Mutating an antibody Fv against a Roizmanbacteria nucleotidyltransferase domain protein

A helical glutamate stands out at this site, held in the starting model by a cluster of hydrogen bonds from the antibody's CDR-H2 loop. It belongs to the target, a polymerase beta nucleotidyltransferase domain-containing protein from Candidatus Roizmanbacteria. All structures and binding changes here come from computational prediction, and none is measured at the bench.

Target: MIKTSISSVDMSCITNILGKYLDEKRHNAFIFGSVARKNMGRSSDIDIGIEGEALSPQTYFAIKNDFEESNLPYTIDVVQFSRVDERFKKIAKKDIIPLPVSQ

Starting design: VH: QVQLVESGGGVVQPGRSLRLSCAASGFPLSKRRSHWVRQAPGKGLEWVAVIKRSSGSASYIESVKGRFTISRDNSKNTLYLQMNSLRVEDTAVYYCALNAPDDPNSFENWGQGTLVTVSS VL: DVVMTQSPLSLAVTLGQPASISCRSTQSLLGSYSRSNLNWFQQRPGQSPRRLIYKVSNRASGVPDRFSGSESGTDFTLKISRVEAEDVGLYYCMQRTRSSYTFGQGTKVEIK

A model of the two together, with the target as the first chain:
Amino acid sequence: MIKTSISSVDMSCITNILGKYLDEKRHNAFIFGSVARKNMGRSSDIDIGIEGEALSPQTYFAIKNDFEESNLPYTIDVVQFSRVDERFKKIAKKDIIPLPVSQ
Amino acid sequence: QVQLVESGGGVVQPGRSLRLSCAASGFPLSKRRSHWVRQAPGKGLEWVAVIKRSSGSASYIESVKGRFTISRDNSKNTLYLQMNSLRVEDTAVYYCALNAPDDPNSFENWGQGTLVTVSS
Amino acid sequence: DVVMTQSPLSLAVTLGQPASISCRSTQSLLGSYSRSNLNWFQQRPGQSPRRLIYKVSNRASGVPDRFSGSESGTDFTLKISRVEAEDVGLYYCMQRTRSSYTFGQGTKVEIK
Repeated sequence: MIKTSISSVDMSCITNILGKYLDEKRHNAFIFGSVARKNMGRSSDIDIGIEGEALSPQTYFAIKNDFEESNLPYTIDVVQFSRVDERFKKIAKKDIIPLPVSQ
Repeated sequence: QVQLVESGGGVVQPGRSLRLSCAASGFPLSKRRSHWVRQAPGKGLEWVAVIKRSSGSASYIESVKGRFTISRDNSKNTLYLQMNSLRVEDTAVYYCALNAPDDPNSFENWGQGTLVTVSS
Repeated sequence: DVVMTQSPLSLAVTLGQPASISCRSTQSLLGSYSRSNLNWFQQRPGQSPRRLIYKVSNRASGVPDRFSGSESGTDFTLKISRVEAEDVGLYYCMQRTRSSYTFGQGTKVEIK
């Protein structure tokens, strides 16, 4: 369950970064809840899921680097849902916040 | 082992300049955000500046904007603070610090500090 | 702007007794999610600061378990269950606000 709100300034920063690399025709992006990560032991503050066309390694790391270099006060993890099992997808998608990526 | 050693402090008159250095060993500075934090004599800690690990963009506390410049030379693994137009209120011990590897919102590695005294 | 207010600013404690330090944050601009990134630092006399606690309650490596952190709303607490002589010094809370970082004023802990 996603319990905390993200400010509109921070939400805009997130969607602007994603919009540099993603296309609404090819990708769907969302924040997903921590229940899907229950066995991690380390936690990111925000988990972002990306569905659709697989990202190249270069694009994936560019997204992660842009989040790291931003002013966001969160640790952010990016998960490609094409690379996770179906049980994980089912749990993660129970409680999501859609992220619009169109310009 | 990560070690940070500051140098370049001293006594200067108001309006003058100093350049502080922080030599790092055991870890490339390009891999973590690097900071300057200061402590005026008998006072608390005050964050001064950060330089981001890959872009090299920087942020500053308002009171030093336009006067101080943080920079990094990756070939020398050294962080710098160029301090121009120094004021009496800039008198402090200056520490360099790195973001913690397990939490980028915290600091783990600190130098021993270098004293800057601004007095006429 | 974030303001971090510590209390007390000075604390004299008998060896072996508990100590409690409070920190209050006015971090309204970041939403409630970022308030969980509260840190505590210790500065022994004549030494550089060192990290004690991160993300409210996680002890840094090498920090004894007599140190613990907690939160309630915008209030954060550092507890020392049994104060030892080596615990003398200054204690600071700190939070990140987007591109900047803000420390509390500090709390001086002394043995009486």

Numbering is sequential along each chain and follows no antibody scheme. Binder residues are marked heavy or light, and unmarked residues, such as that glutamate, E69, are the target's. Each step mutates the incumbent, the best design so far.

Step 1 combines heavy K52R, heavy E108D, light L30V and light G31N. Heavy K52 lies against E69 and hydrogen-bonds to its backbone and to N71. Light L30 grazes Y74, light G31 grazes S5, and heavy E108 has no consistent partner. Predicted affinity is lower, and the starting design stays. The variant cannot be placed reliably, so the cause is unclear, though the lysine has the most to lose.

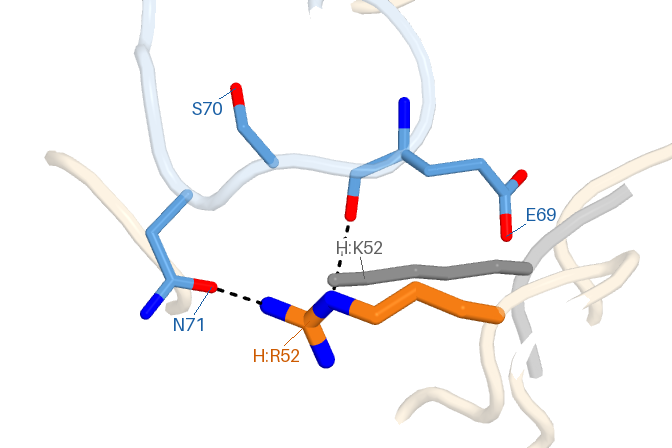
Heavy K52R near E69, S70 and N71, with the old side chain gray, the new one orange and target residues blue. Dashes in these pictures mark polar contacts in a single prediction; the text goes by what most predictions agree on, which may be fewer bonds.

Step 2 makes heavy P104W alone, replacing a CDR-H3 proline that rests on T75. The calculation disfavors it, and it is dropped. No dependable pose emerges. Exchanging a small, rigid residue for a bulky indole may be more than the interface can accommodate with these neighbors.

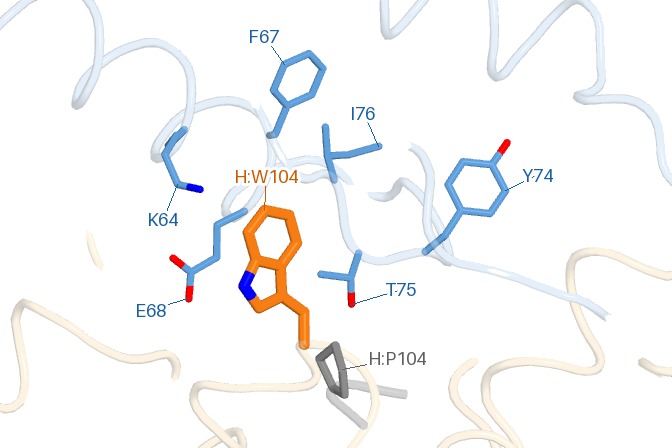
Heavy P104W near F67, E68, Y74 and T75.

Step 3 joins heavy P104W to heavy R33H, light Y33H and light N58Y. Heavy P104 rests on T75, and heavy R33, in CDR-H1, bonds to the backbone of E68 and S70. Light Y33, in CDR-L1, contacts T4, D45, I46 and Y74, while light N58, in CDR-L2, has no lasting contact. Predicted affinity increases, and this variant becomes the incumbent.

Heavy H33 keeps the E68 backbone bond and leans on E69, heavy W104 meets E68, light H33 touches I6, and light Y58 reaches S43. The smaller histidines may let the loops settle around the tryptophan, although no single mutation can be credited.

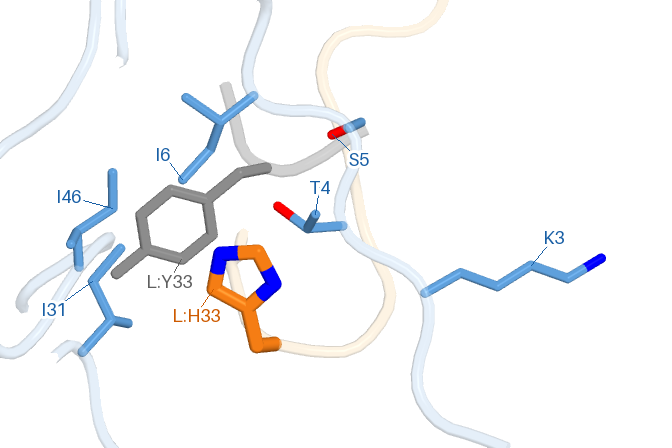
Light Y33H near T4, S5, I6 and I46, with the old binder laid onto the new pose.

Step 4 tries heavy S30N, at a CDR-H1 position that does not engage the target. Predicted affinity is about unchanged, and the incumbent stays. The asparagine finds no partner either, which probably explains the indifference. Light H33 loses its I6 contact at no evident cost.

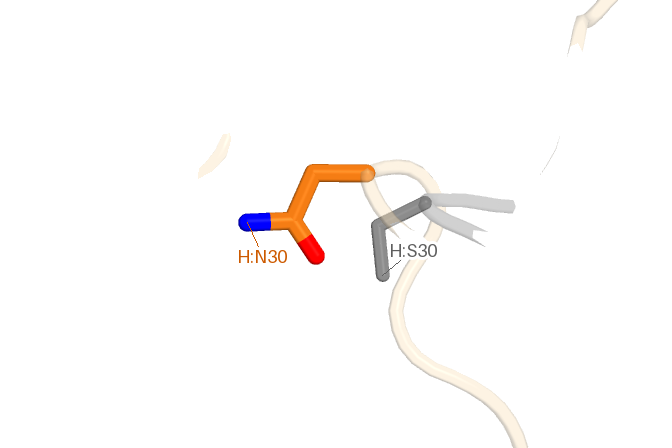
Heavy S30N, with no target residue close enough to draw.

Step 5 restores two starting residues through heavy H33R and light H33Y. The heavy histidine contacts E68 and E69, and the light one touches I6. The pair is strongly disfavored by the calculation and is discarded. There is no trustworthy pose to inspect. As in step 2, heavy W104 fares poorly alongside the original arginine and tyrosine, suggesting that it benefits from at least one histidine.

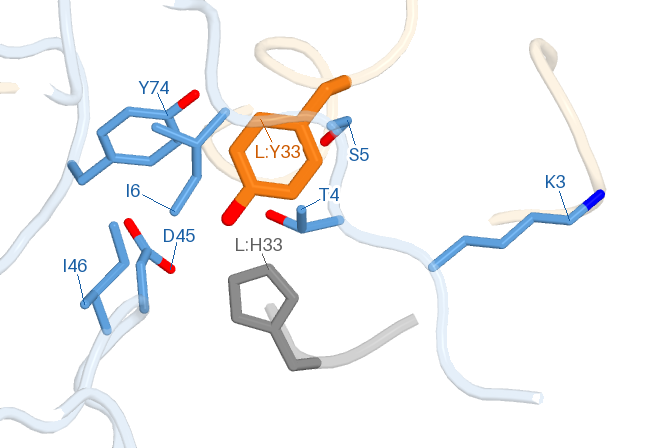
Light H33Y near T4, I6, D45 and Y74, with the variant laid onto the earlier design's pose.

Step 6 brings in heavy S54R, light L30Q, light S32D and light R98D. Heavy S54 sits against E69 and bonds to it through its own backbone, light R98 forms a salt bridge with D10, and the other two lack stable contacts. Predicted affinity decreases sharply, so none is kept. The binding geometry is unresolved. An aspartate facing D10 would turn attraction into repulsion, but that is only one possible cause.

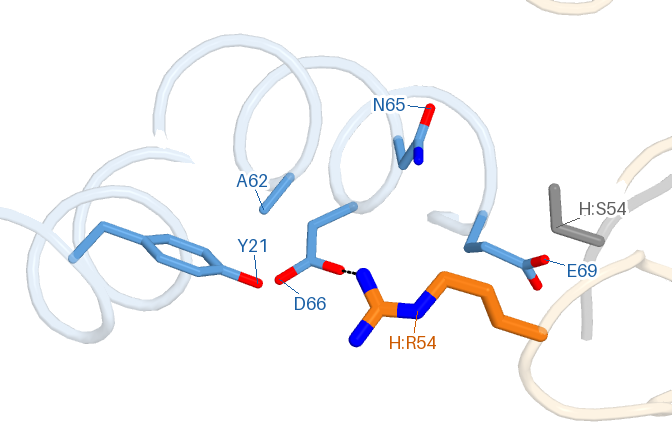
Heavy S54R near N65, D66 and E69.

Step 7 makes light G31M, light S32T, light Y58G and light R96K. The first two positions have no regular partner, light Y58 lies on S43, and light R96, in CDR-L3, bonds to the S70 backbone and rests against N71. The set is predicted to weaken binding greatly, and the incumbent stands. No pose is convincing enough to show why. Glycine removes the ring that meets S43, while replacing light G31 may restrict the shape of CDR-L1.

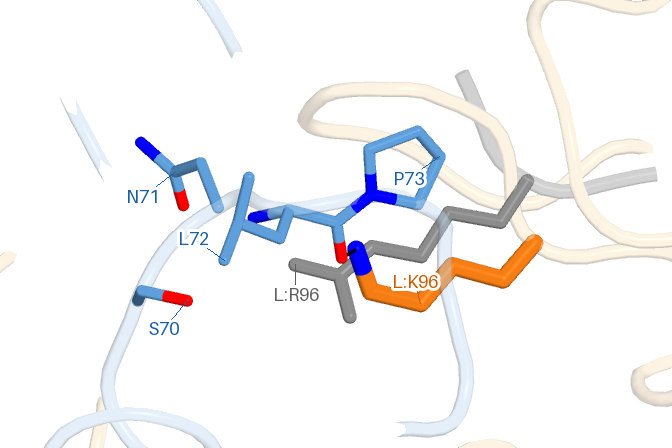
Light R96K beside S70, N71, L72 and P73.

Step 8 takes heavy E108D alone, shortening a CDR-H3 acid that makes no persistent contact. The calculation shows no real preference, so the glutamate remains. The aspartate also stays off the target. Elsewhere, new hydrogen bonds from heavy N105 to D45 and light S28 to S5 may be offset by heavy D103 approaching the like-charged D45 and heavy R53 losing a salt bridge with E69.

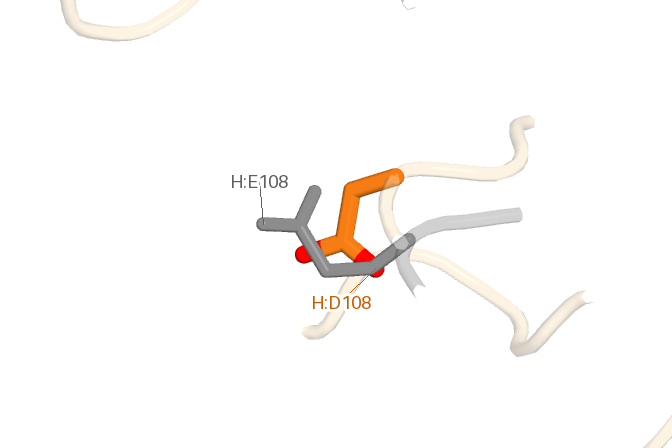
Heavy E108D, with no target residue within drawing distance.

Step 9 pairs heavy S54I with light S100T. Heavy S54 lies against E69 and offers it a backbone hydrogen bond, whereas light S100, in CDR-L3, has no firm contact. Predicted affinity is much higher, and both mutations pass into the incumbent.

Heavy I54 keeps the backbone bond and now covers N65 as well as E69. Heavy W104 gains F67, heavy H33 shifts its packing to E68, and heavy R53 trades its E69 salt bridge for a backbone bond. Light T100 remains unengaged. A branched hydrocarbon covering more of the helix is a plausible explanation, but an indirect effect of the threonine cannot be excluded.

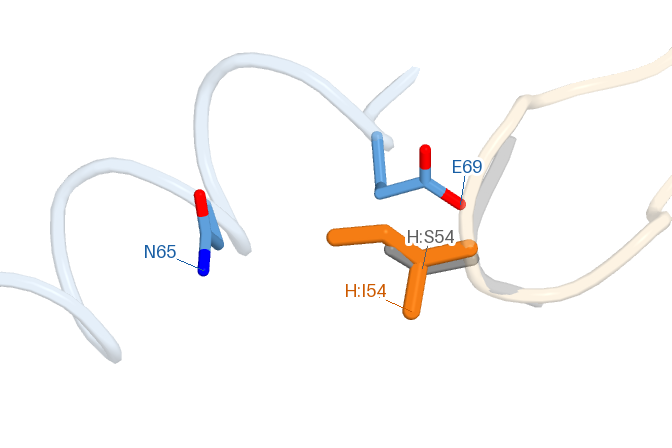
Heavy S54I beside N65 and E69.

Step 10 combines heavy D102A, heavy W104H, light R96N and light S99Q. Heavy W104 spans F67, E68 and T75 and bonds to the Y74 backbone. Light R96 bonds to the backbone of S70 and L72 and touches N71. Heavy D102 only brushes S43, as light S99 does N71. Predicted affinity decreases steeply, and the set is dropped. The model settles on no clear arrangement. The shorter side chains at heavy 104 and light 96 may fail to reach those partners.

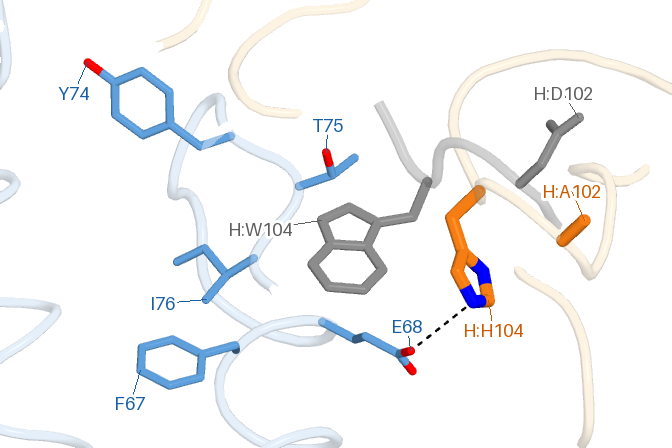
Heavy W104H and heavy D102A, with F67, E68, Y74 and T75.

Step 11 applies heavy H33R and light H33Y to the present incumbent. Heavy H33 lies on E68 and bonds to its backbone. Light H33 now sits among the target's S34, R37, D45 and D47, hydrogen-bonding to S44 and D47. The reversal is predicted to weaken binding, and the histidines stay.

Heavy R33 bonds to the backbone of E68 and S70, light Y33 retains only the S34 contact and D47 bond, and heavy W104 loses its Y74 bond. A compact imidazole may suit the polar patch around D45 better than a longer phenol, though the two mutations are not separated.

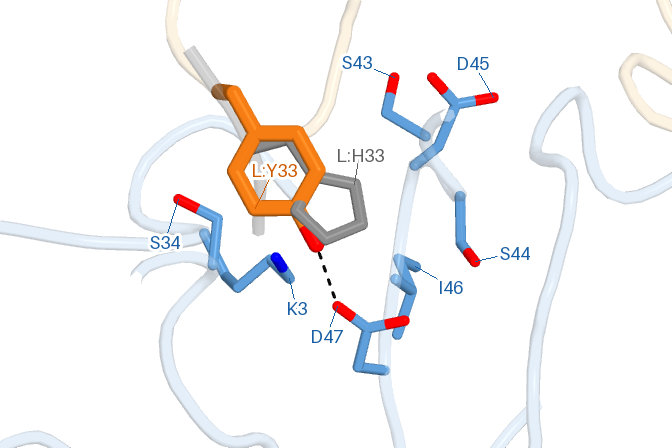
Light H33Y among the target's S34, S44, D45 and D47.

Step 12 introduces heavy S34T, at a CDR-H1 serine with no sustained target contact. Predicted affinity holds roughly level, and the serine is retained. The threonine makes no contact either. Hydrogen bonds to T75 and D45 appear elsewhere as others to P73 and Y74 vanish, apparently an even trade.

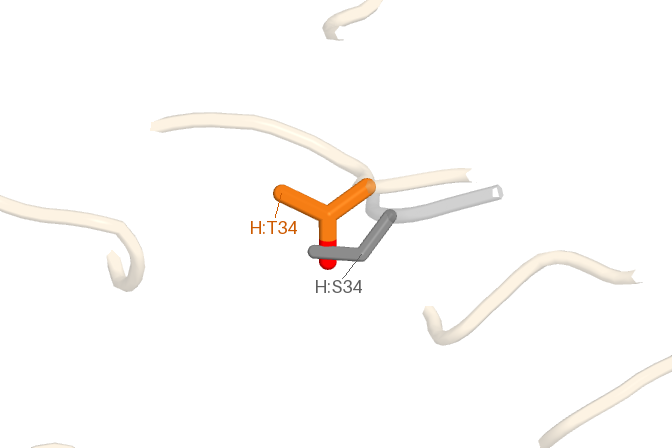
Heavy S34T, with no target residue near enough to show.

Step 13 pairs heavy I54L with light Y58E. The isoleucine covers N65 and E69, and the tyrosine lies against S43. The calculation strongly disfavors the pair, leaving the incumbent in place. Heavy L54 keeps the same partners, but light E58 loses S43, and heavy W104 lets go of Y74 and T75. Losing the ring and adding an acid toward a loop that carries D45 could be costly. So could leucine's different branching, which the contacts do not reveal.

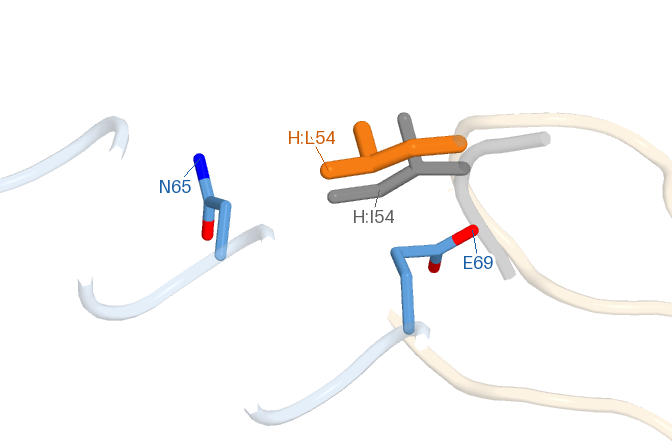
Heavy I54L beside N65 and E69.

Step 14 makes light R96K alone. The arginine bonds to the backbone of S70 and L72 and rests on N71. This mutation is predicted to strengthen binding and joins the incumbent.

Light K96 bonds to the N71 backbone and lies against P73. Heavy N105 gains a bond to the L72 backbone, and the backbones of light S28 and light L30 engage S5, although some bonds elsewhere are lost. Lysine keeps the positive charge with a smaller tip, perhaps letting neighboring loops close in. The step 7 result therefore probably reflects the accompanying mutations or the earlier background.

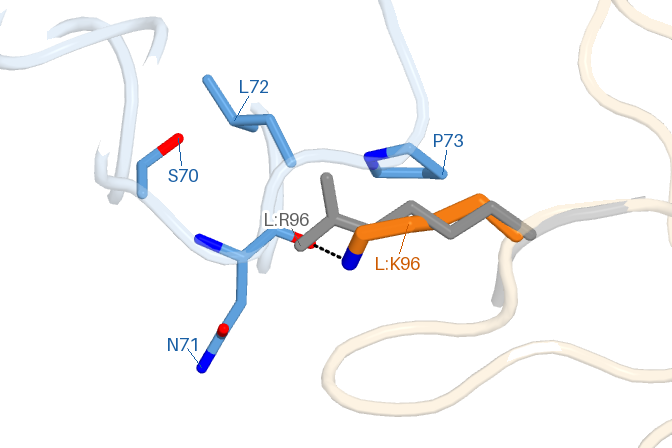
Light R96K with S70, N71, L72 and P73.

Step 15 combines heavy K52H, heavy S55R, light L30Y and light Y58D. Heavy K52 touches E69 and bonds to the S70 backbone, while heavy S55 holds E69 through both backbone and hydroxyl. Light L30 lies along K3 and T4 and bonds to S5, and light Y58 contacts S43 and the R42 backbone. Predicted affinity is far lower, and nothing carries forward. The pose is too uncertain to assign blame, since every mutation disturbs an engaged residue.

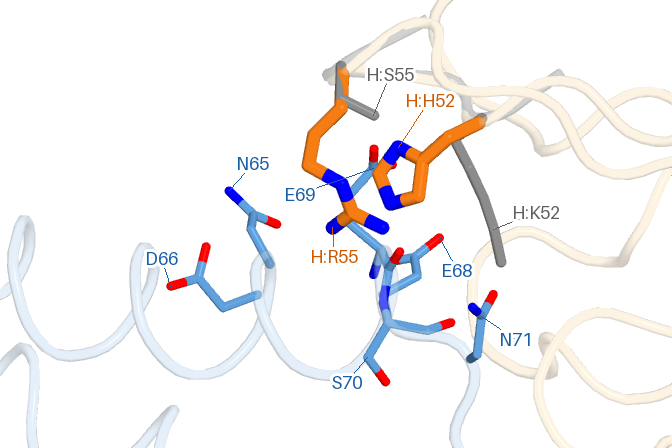
Heavy K52H and heavy S55R near D66, E69 and S70, with the variant laid onto the earlier design's pose.

Step 16 makes heavy S55R, heavy W104H, light L29Y and light R98F. Heavy S55 bonds to E69, and heavy W104 spans F67, E68, T75 and I76. Light L29 rests on P73 and Y74, and light R98 now only skims V9 and N71. The variant is heavily disfavored by the calculation and is set aside.

The binder moves on the target. Heavy R55 gains a salt bridge with D66, and light F98 meets V9, C13 and N71. However, heavy H104 makes only glancing contacts, light Y29 disengages, and heavy N105 loses its bonds to L72 and Y74. Gains at the edge seem unable to repay losses at the center.

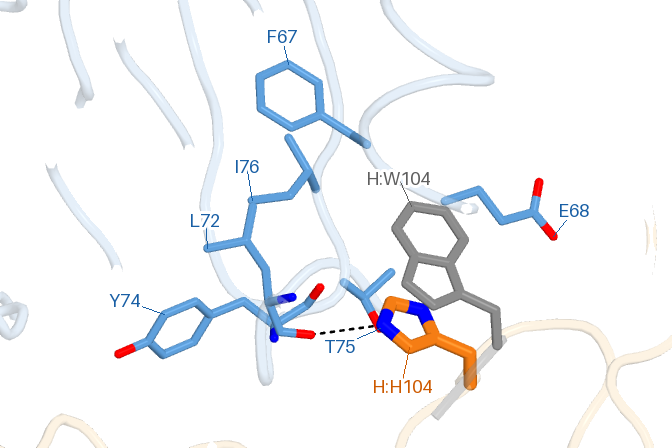
Heavy W104H near F67, E68, T75 and I76.

The best design overall is the incumbent from step 14, with a confidently modelled interface and a predicted affinity far above the start. It carries heavy R33H, heavy S54I, heavy P104W, light Y33H, light N58Y, light R96K and light S100T.

Final design: VH: QVQLVESGGGVVQPGRSLRLSCAASGFPLSKRHSHWVRQAPGKGLEWVAVIKRISGSASYIESVKGRFTISRDNSKNTLYLQMNSLRVEDTAVYYCALNAPDDWNSFENWGQGTLVTVSS VL: DVVMTQSPLSLAVTLGQPASISCRSTQSLLGSHSRSNLNWFQQRPGQSPRRLIYKVSYRASGVPDRFSGSESGTDFTLKISRVEAEDVGLYYCMQKTRSTYTFGQGTKVEIK

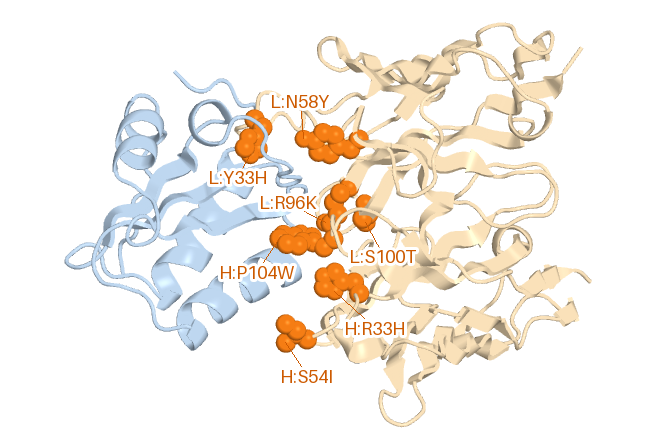
The whole final complex, with the target pale blue, the binder pale orange and side chains that differ from the start as orange spheres.

On the helix from N65 to E69, the predictions favor hydrogen bonding combined with close packing. The CDR-H2 backbone and the heavy S55 hydroxyl hold E69, with heavy K52 and the branched, hydrophobic heavy I54 lying against it. Heavy R53 supplies a positive charge for E68. Between the helix and the T75 strand, they favor a large aromatic at heavy 104, in company with compact histidines at heavy 33 and light 33.

Along the target's loops, the favored partners largely engage exposed backbone. Light K96 and heavy N105 bond along N71 to Y74, with lysine preferred to arginine at light 96. Leucines at light 29 and light 30 cover P73, Y74, K3 and T4. Small polar residues at light 32 and light 33, together with light K55, meet the acidic patch around D45, and the ring of light Y58 covers S43.

The predictions argue against combinations that shrink heavy W104, strip the ring from light 58, restore both original residues at heavy 33 and light 33, or put additional arginines into CDR-H2. Conservative changes away from the interface make little predicted difference. Only light R96K is favored as a lone mutation, so the other retained changes are best carried in the groups in which they arrive.